# Substitutions in a nanobody modelled against a histidine kinase

The target is a histidine kinase from Hymenobacteraceae, possibly a single domain of it: MNAAQSDLQQLRIKLILFKSKVRSAVYGGTPDEEFFSSSGPVSQWFRTIGAVRYSHLAEYSAMAKIFKELQTTAAHLIGLYRSGKIEEAHEGLQNIDKLSEQLTRLISALEVRLV

The starting binder is a 122-residue nanobody (VHH): EVQLQASGGGFVQPGGSLRLSCAASGATSSINLSGWFRQAPGKEREFVSAIVNLRGTTHYYADSVKGRFTISRDNSKNTVYLQMNSLRAEDTATYYCAWMNLSSSSNSPMYWGQGTQVTVSS

In silico complex, binder last:
Amino acid sequence: MNAAQSDLQQLRIKLILFKSKVRSAVYGGTPDEEFFSSSGPVSQWFRTIGAVRYSHLAEYSAMAKIFKELQTTAAHLIGLYRSGKIEEAHEGLQNIDKLSEQLTRLISALEVRLV
Amino acid sequence: EVQLQASGGGFVQPGGSLRLSCAASGATSSINLSGWFRQAPGKEREFVSAIVNLRGTTHYYADSVKGRFTISRDNSKNTVYLQMNSLRAEDTATYYCAWMNLSSSSNSPMYWGQGTQVTVSS
């Protein structure tokens, strides 16, 4: 496995965790706000590995944009849950799934280009 | 540095079971994710399962293996296990263990084992 494949697999794992933590937060779990913050593992991937190695690529720019939408959506759903709009928060998980799929497709496209 | 030794693969019929092991050695004190990926010939390496120790222990599974695979860890042996039940032909792959630090500091490298072959065929 080369360095690019390793970098992108790390991001895939971090995204799986991100999705799981959003779901937990809108189903009664305690929100892991540090994980969702700028110091969290996905944000740090973009600020360190991504910025150093991939920031010149169109796929990276698209990935970073999708991740910012993902963060915004997660915060919105957690806010809905906290305000008692539980069903709305649950329905909004579809948007988390859609954004995650888009990001995963870009990760795979970038991996193919770099192999 | 962290070194990983994966074992427990083999040849099994559909519906059978295998248990994979991944023993870690070296500087493992900051490692908080241990897991498994797999790669079939001609396909990309895909996530299978992980244990994450961040503010408690959480287990993660790919949708394709939920209910059939169980991940566990023995901290005294620095070993992660994957119990694979109800195996199917589509589970045939080389299985790689991976360990990493998910902390918010700069990204640490992801450590990989050499892989162990699982073949499910009648």

Numbering is sequential along each chain and follows no antibody scheme. Nothing is measured in the laboratory: all structures and outcomes are computed.

## The site

The site is largely helical. Target Gln9, Gln10, Ile13, Lys14, Ile16, Leu17 and Ser20 form a stripe of hydrophobic and polar side chains. In the starting model, binder Leu33 (CDR1), Val52 (CDR2), and Met100, Leu102 and Met110 (CDR3) lie against it, together with framework Phe37, Phe47, Tyr60 and Trp112. Binder Arg55 forms a salt bridge with target Glu34.

Each variant is built on, and compared with, the best design so far, called the incumbent.

## Ser104Thr

Binder Ser104, in CDR3, has no stable contact with the target. With Ser104Thr, predicted binding holds steady. The threonine, larger by a methyl group, rests against target Ser39, Gly40 and Pro41, but this extra contact brings no evident benefit. The starting design remains the incumbent.

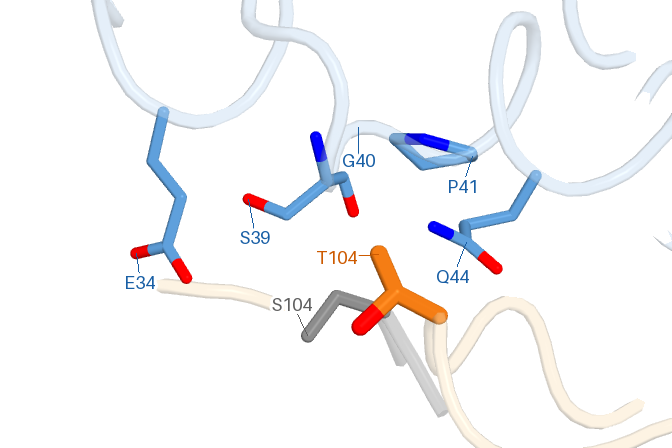
Ser104Thr near target Glu34, Ser39, Gly40, Pro41 and Gln44, with the old side chain gray, the new one orange and target residues blue. Dashes in these pictures mark polar contacts in a single prediction; some don't hold up in repeat predictions, and the text doesn't count them.

## Leu54Arg/Ser105Asp

Binder Leu54, in CDR2, makes no lasting contact, and Ser105, in CDR3, only grazes target Gln44. It would seem from the model that Leu54Arg/Ser105Asp leaves affinity for the target higher.

Arg54 forms salt bridges with target Asp32 and Glu34, despite the positive Lys21 nearby, and Asp105 settles against Gln44. Target Ile13 gains contact with binder Phe47 and loses it with Met110. Charge pairing is a plausible source of the gain, although this variant cannot separate the substitutions. Both are carried forward.

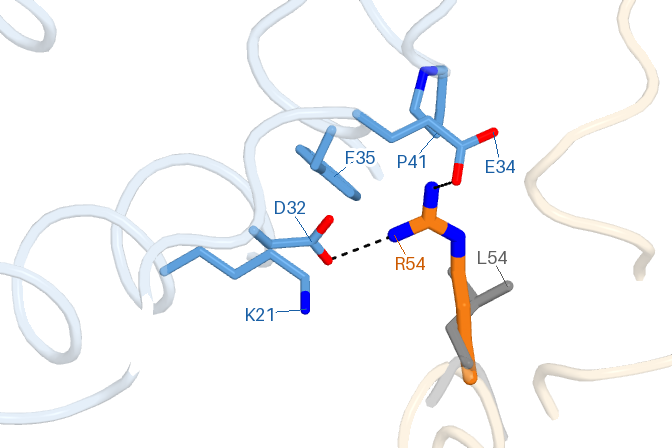
Leu54Arg with target Lys21, Asp32, Glu34, Phe35 and Pro41.

## Asn107Met

Binder Asn107, in CDR3, has no consistent partner on the target. With Asn107Met, the binder is predicted to grip the target better. The methionine lies across target Thr48, Ile49 and Val52. Its flexible, nonpolar side chain probably covers a hydrophobic patch that the short, polar asparagine leaves unused. This variant becomes the incumbent.

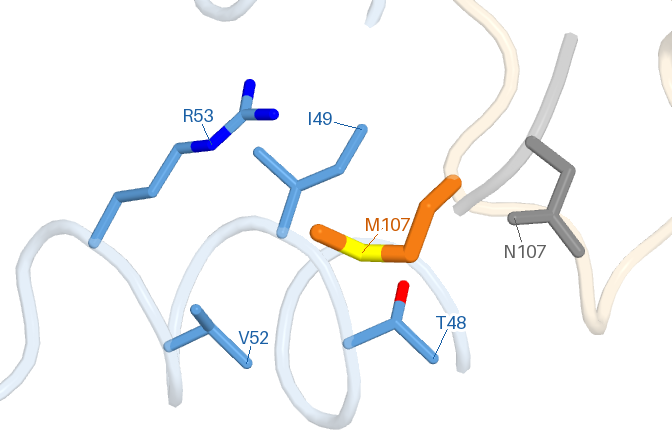
Asn107Met with target Thr48, Ile49, Val52 and Arg53.

## Ser108Gly

Binder Ser108, in CDR3, makes a backbone hydrogen bond to target Gln10. With Ser108Gly, the modelled binder appears to bind less tightly. Gly108 only brushes Gln10, and the hydrogen bond is absent. Glycine allows more backbone conformations and may loosen the loop. The incumbent keeps serine.

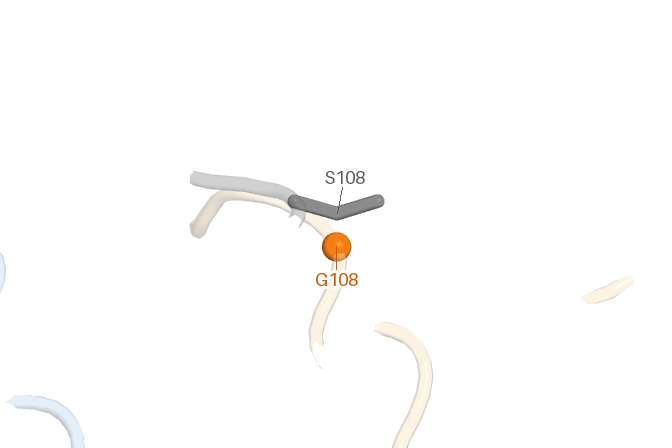
Ser108Gly, with no target residue near enough to draw.

## Leu33Lys/Arg54Asn

Binder Leu33 sits against target Ile13, while Arg54 pairs with target Asp32 and Glu34. The Leu33Lys/Arg54Asn variant shows far poorer predicted binding. It cannot be placed reliably on the target, so its contacts are unknown. Putting a charge beside Ile13 and removing one from the acidic patch could each be costly, but their shares are unresolved. Neither substitution is kept.

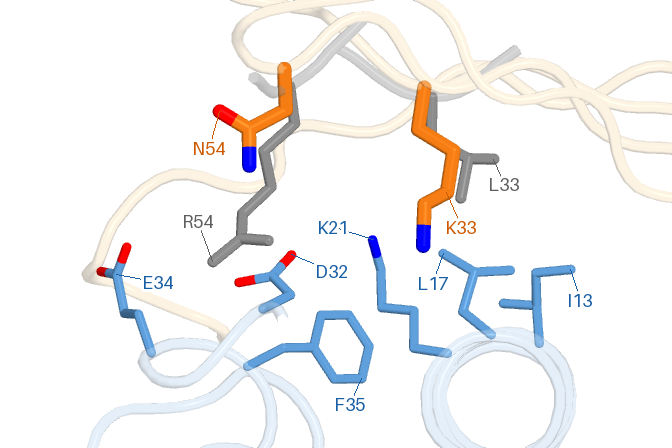
Leu33Lys/Arg54Asn superimposed on the incumbent complex, with target Ile13, Leu17, Lys21, Asp32, Glu34 and Phe35.

## Leu102Arg

Binder Leu102, in CDR3, nestles among target Lys14, Leu17 and Pro41. With Leu102Arg, predicted binding weakens sharply, and no dependable bound arrangement emerges. The likely difficulty is that a long, positive side chain enters a largely nonpolar space bordered by the positive Lys14. Leucine stays.

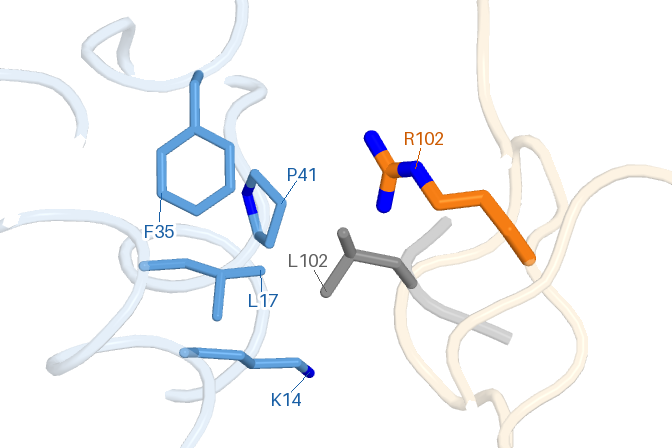
Leu102Arg superimposed on the incumbent complex, with target Lys14, Leu17, Phe35 and Pro41.

## Arg54Thr

Binder Arg54 bridges to target Asp32 and Glu34, close to Lys21. It would seem that Arg54Thr leaves predicted affinity lower. Thr54 has no stable contact, and binder Arg55 also loses its salt bridge to Glu34. Threonine has neither the charge nor the reach of arginine, and the effect on its neighbour suggests that Arg54 helps position CDR2. The incumbent stands.

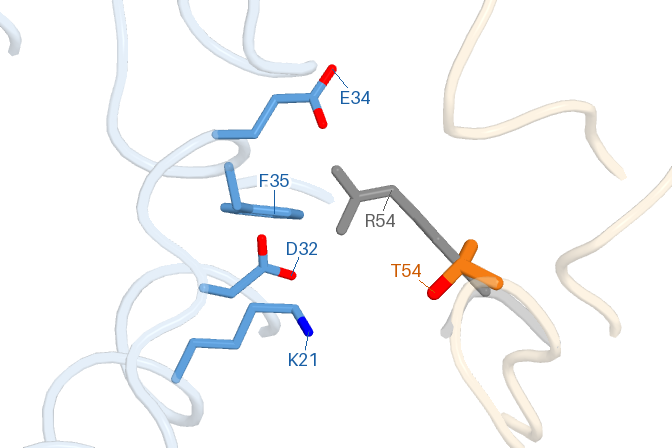
Arg54Thr with target Lys21, Asp32, Glu34 and Phe35.

## Leu33Met

Binder Leu33, in CDR1, contacts target Ile13. With Leu33Met, the binder is expected to grip the target worse. Methionine touches the same residue, so the contacts do not explain the loss. The branched, less flexible leucine may simply fit better, and it is retained.

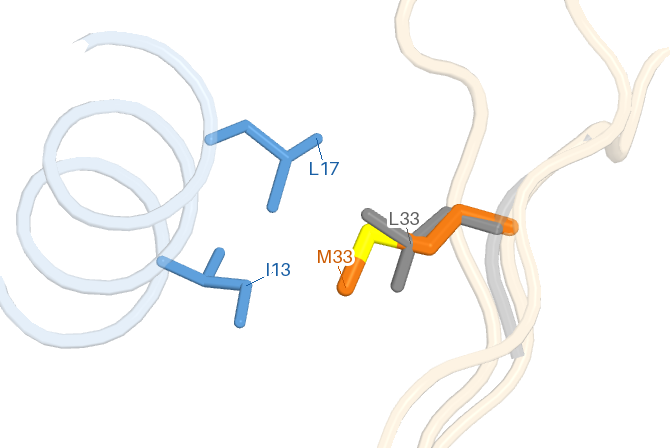
Leu33Met with target Ile13 and Leu17.

## Arg54Lys

This substitution keeps the positive charge at binder position 54, where arginine pairs with target Asp32 and Glu34. With Arg54Lys, the binder appears in the model to bind less tightly. Like threonine, lysine finds no lasting partner, and the bridge from binder Arg55 to Glu34 disappears.

Charge alone therefore seems insufficient. The broad guanidinium group of arginine can hydrogen-bond in several directions and may be better suited to spanning neighbouring carboxylates. Arg54 is kept.

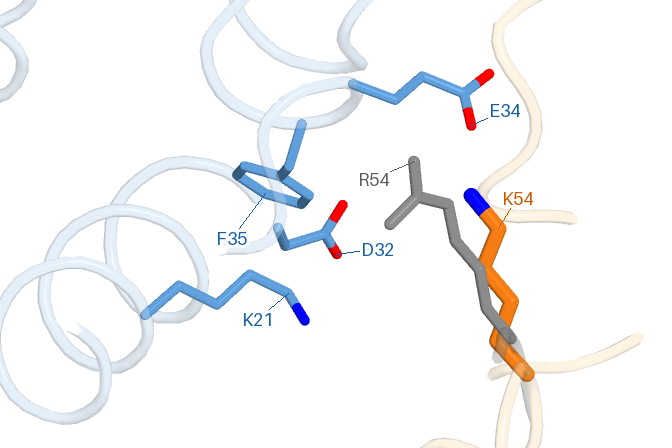
Arg54Lys with target Lys21, Asp32, Glu34 and Phe35.

## Asp105Arg

In the incumbent, binder Asp105 makes only marginal contact with target Gln44. The Asp105Arg variant shows better predicted binding. Arg105 lightly touches Gln44 and Thr48, and binder Arg55 now lies against target Asp32.

Arg105 forms no salt bridge, and its slight contacts do little to explain the gain. Longer-range electrostatics or a shift in the loops may contribute. This variant becomes the incumbent.

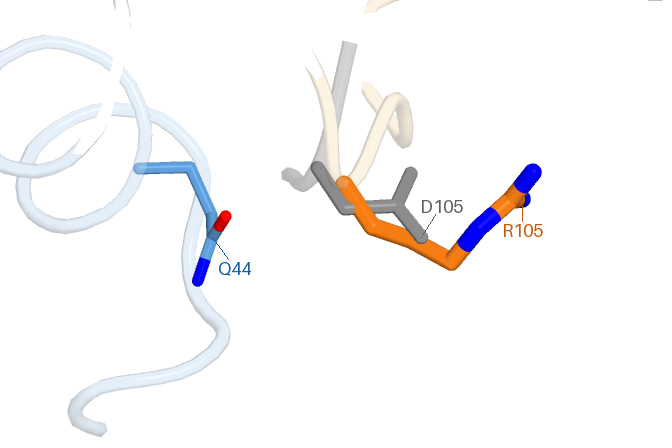
Asp105Arg with target Gln44.

## Val52Leu/Leu102Ile

Binder Val52, in CDR2, now only skims target Leu17, while Leu102 contacts target Lys14, Leu17 and Pro41. With Val52Leu/Leu102Ile, computed binding weakens.

Leu52 grazes Leu17 and Lys21. Ile102 keeps the partners of leucine and adds target Phe35, but binder Phe37 loses contact with target Gln9. The altered shapes may shift how the binder sits, though neither substitution can be singled out. Both are dropped.

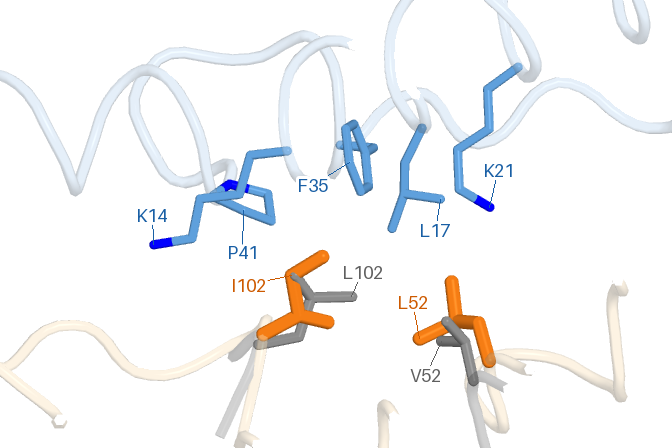
Val52Leu/Leu102Ile with target Lys14, Leu17, Lys21, Phe35 and Pro41.

## Ser108Gly with Arg105 present

Ser108Gly is now made in the incumbent carrying Arg105, where the backbone of binder Ser108 still hydrogen-bonds to target Gln10. It would seem that the substitution leaves predicted affinity much lower.

Here the hydrogen bond survives, and binder Val52 even gains contact with target Leu17, so the contacts do not account for the result. Loop flexibility fits both glycine variants better than loss of that bond does. Serine is retained.

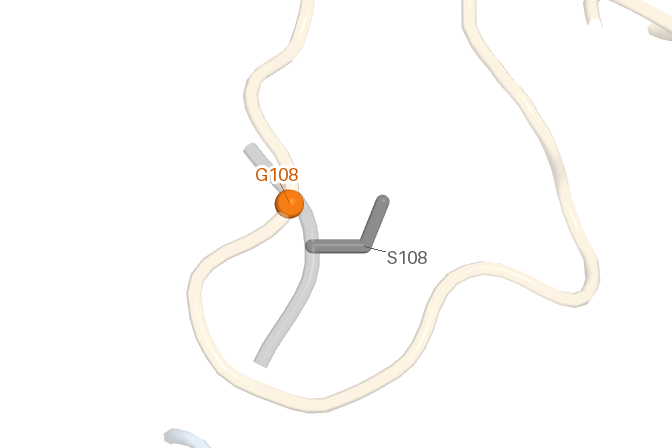
Ser108Gly, with no target residue within drawing range.

## Arg55Glu/Leu102Thr

Binder Arg55, in CDR2, now rests on target Asp32 and forms a salt bridge with it. Leu102 lies among target Lys14, Leu17 and Pro41. With Arg55Glu/Leu102Thr, the binder is predicted to grip the target far worse, and its position becomes uncertain. Glutamate would face an acidic patch, and threonine would offer less nonpolar surface than leucine. Either could be responsible, and the incumbent is unchanged.

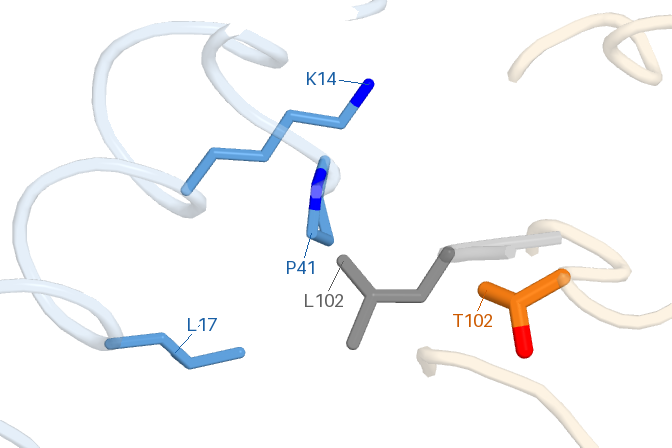
Leu102Thr superimposed on the incumbent complex, with target Lys14, Leu17 and Pro41.

## Ser108Asp

Binder Ser108 meets target Gln10 through its backbone. With Ser108Asp, the modelled binder appears to bind less tightly. The hydrogen bond persists, but binder Phe37 loses contact with target Gln9, Arg55 no longer rests on target Asp32, and Trp112 loses a hydrogen bond to target Ser6.

These scattered losses suggest a small shift of the whole binder. Taken with the glycine variants, they are consistent with serine supporting a suitable CDR3 conformation. Serine stays.

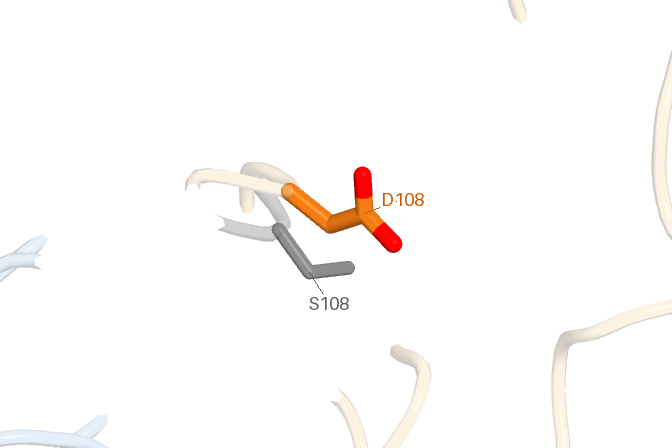
Ser108Asp, with no target residue close enough to show.

## Met100Phe/Met107Asn

In CDR3, binder Met100 contacts target Gln10 and Lys14, and Met107 covers target Thr48, Ile49, Val52 and Arg53. The Met100Phe/Met107Asn variant shows much poorer predicted binding.

Phe100 keeps the same partners, whereas Asn107 only brushes Arg53. Binder Val52 gains contact with target Leu17, but Phe47 leaves target Ile13, Arg55 no longer rests on target Asp32, and the hydrogen bond from Trp112 to target Ser6 is lost. Uncovering the hydrophobic patch is a likely cost, though the pair leaves the role of Phe100 open. Neither is carried forward.

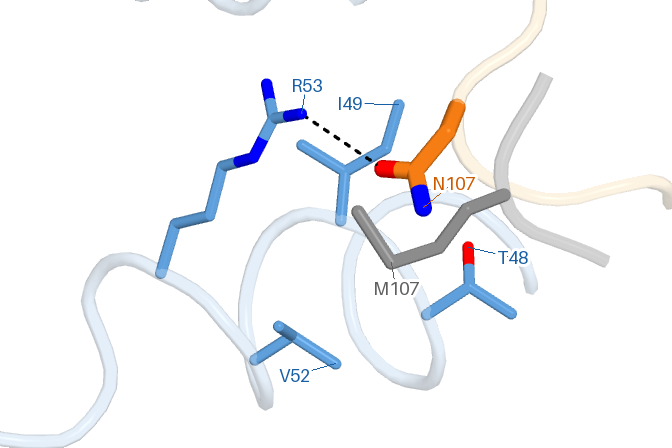
Met107Asn with target Thr48, Ile49, Val52 and Arg53.

## Met107Asn

Here binder Met107, which spans target Thr48, Ile49, Val52 and Arg53, is replaced on its own. With Met107Asn, predicted binding weakens greatly. Asparagine makes no sustained contact, mirroring the earlier gain from methionine and supporting the value of nonpolar coverage here. Because this substitution alone causes a large loss, the preceding variant says little about Phe100. Met107 is kept.

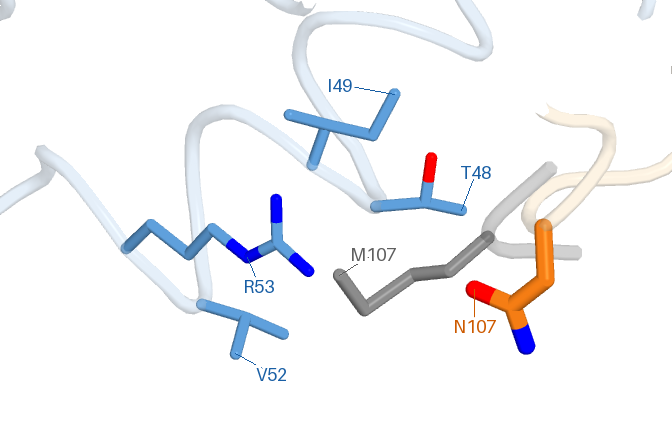
Met107Asn alone, with target Thr48, Ile49, Val52 and Arg53.

## Ser106Leu

Binder Ser106, in CDR3, is in slight contact with target Thr48. It would seem that Ser106Leu leaves computed affinity lower. Leucine touches Thr48 just as lightly, so the contacts offer no explanation. It may add hydrophobic surface without burying it. The incumbent stands.

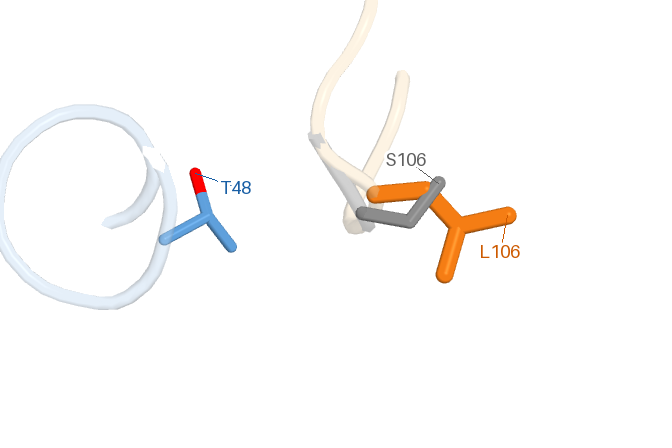
Ser106Leu with target Thr48.

## Arg54Tyr/Arg55Val

Binder Arg54 forms salt bridges with target Asp32 and Glu34, and Arg55 with Asp32. With Arg54Tyr/Arg55Val, the binder is expected to grip the target far worse, and no reliable complex is obtained. Neither new side chain can form a salt bridge, which probably leaves the acidic patch without a partner, although the individual effects cannot be separated. Both arginines are retained.

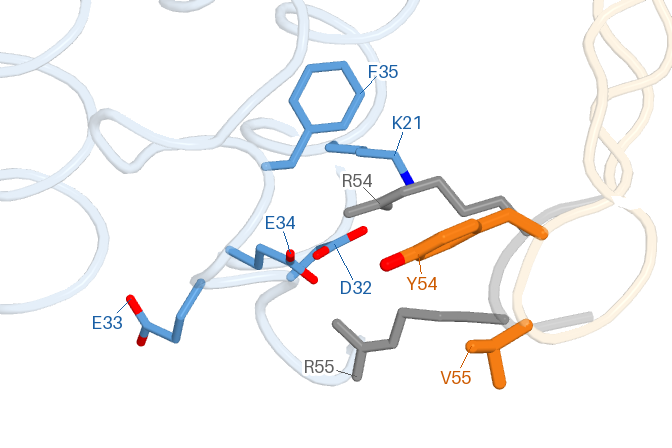
Arg54Tyr/Arg55Val superimposed on the incumbent complex, with target Lys21, Asp32, Glu33, Glu34 and Phe35.

## The resulting design

The best design overall is the Asp105Arg variant, which differs from the start by Leu54Arg/Ser105Arg/Asn107Met. It is predicted to bind far better than the starting nanobody, and its interface is modelled with confidence.

Its sequence is: EVQLQASGGGFVQPGGSLRLSCAASGATSSINLSGWFRQAPGKEREFVSAIVNRRGTTHYYADSVKGRFTISRDNSKNTVYLQMNSLRAEDTATYYCAWMNLSSRSMSPMYWGQGTQVTVSS

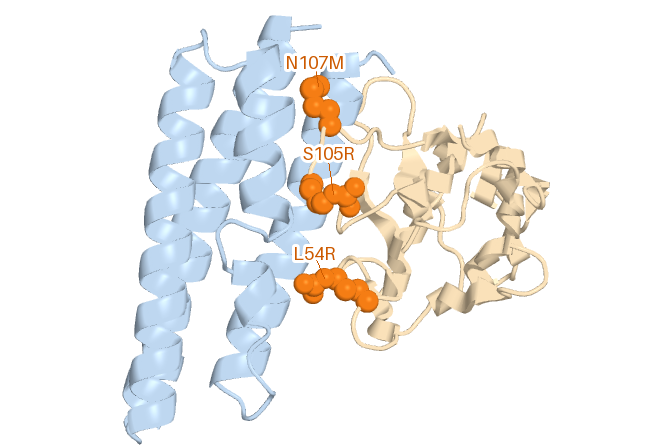
The whole complex, with the target pale blue, the binder pale orange and side chains that differ from the start as orange spheres.

## What the predictions favor

The predictions favor nonpolar coverage of the target's helical stripe. Binder Leu33 suits target Ile13, and Leu102 suits the space among target Lys14, Leu17 and Pro41. Binder Phe37, Phe47, Tyr60, Met110 and Trp112 complete this surface, although none is varied here. A further patch, at target Thr48, Ile49 and Val52, favors the long, nonpolar Met107 over asparagine.

At target Asp32 and Glu34, the predictions favor arginine at binder position 54, where even lysine falls short. Arg55 supports this pairing, but is only replaced alongside other substitutions. Within CDR3, arginine is preferred to aspartate at 105, and serine is preferred at 106 and 108, for reasons the contacts do not settle.

The changes to avoid are arginine at binder position 102, loss of the CDR2 arginines, asparagine at 107, and glycine or aspartate at 108. Hydrophobicity is not enough in itself: Met33 and Leu106 both lower predicted binding without gaining a new partner.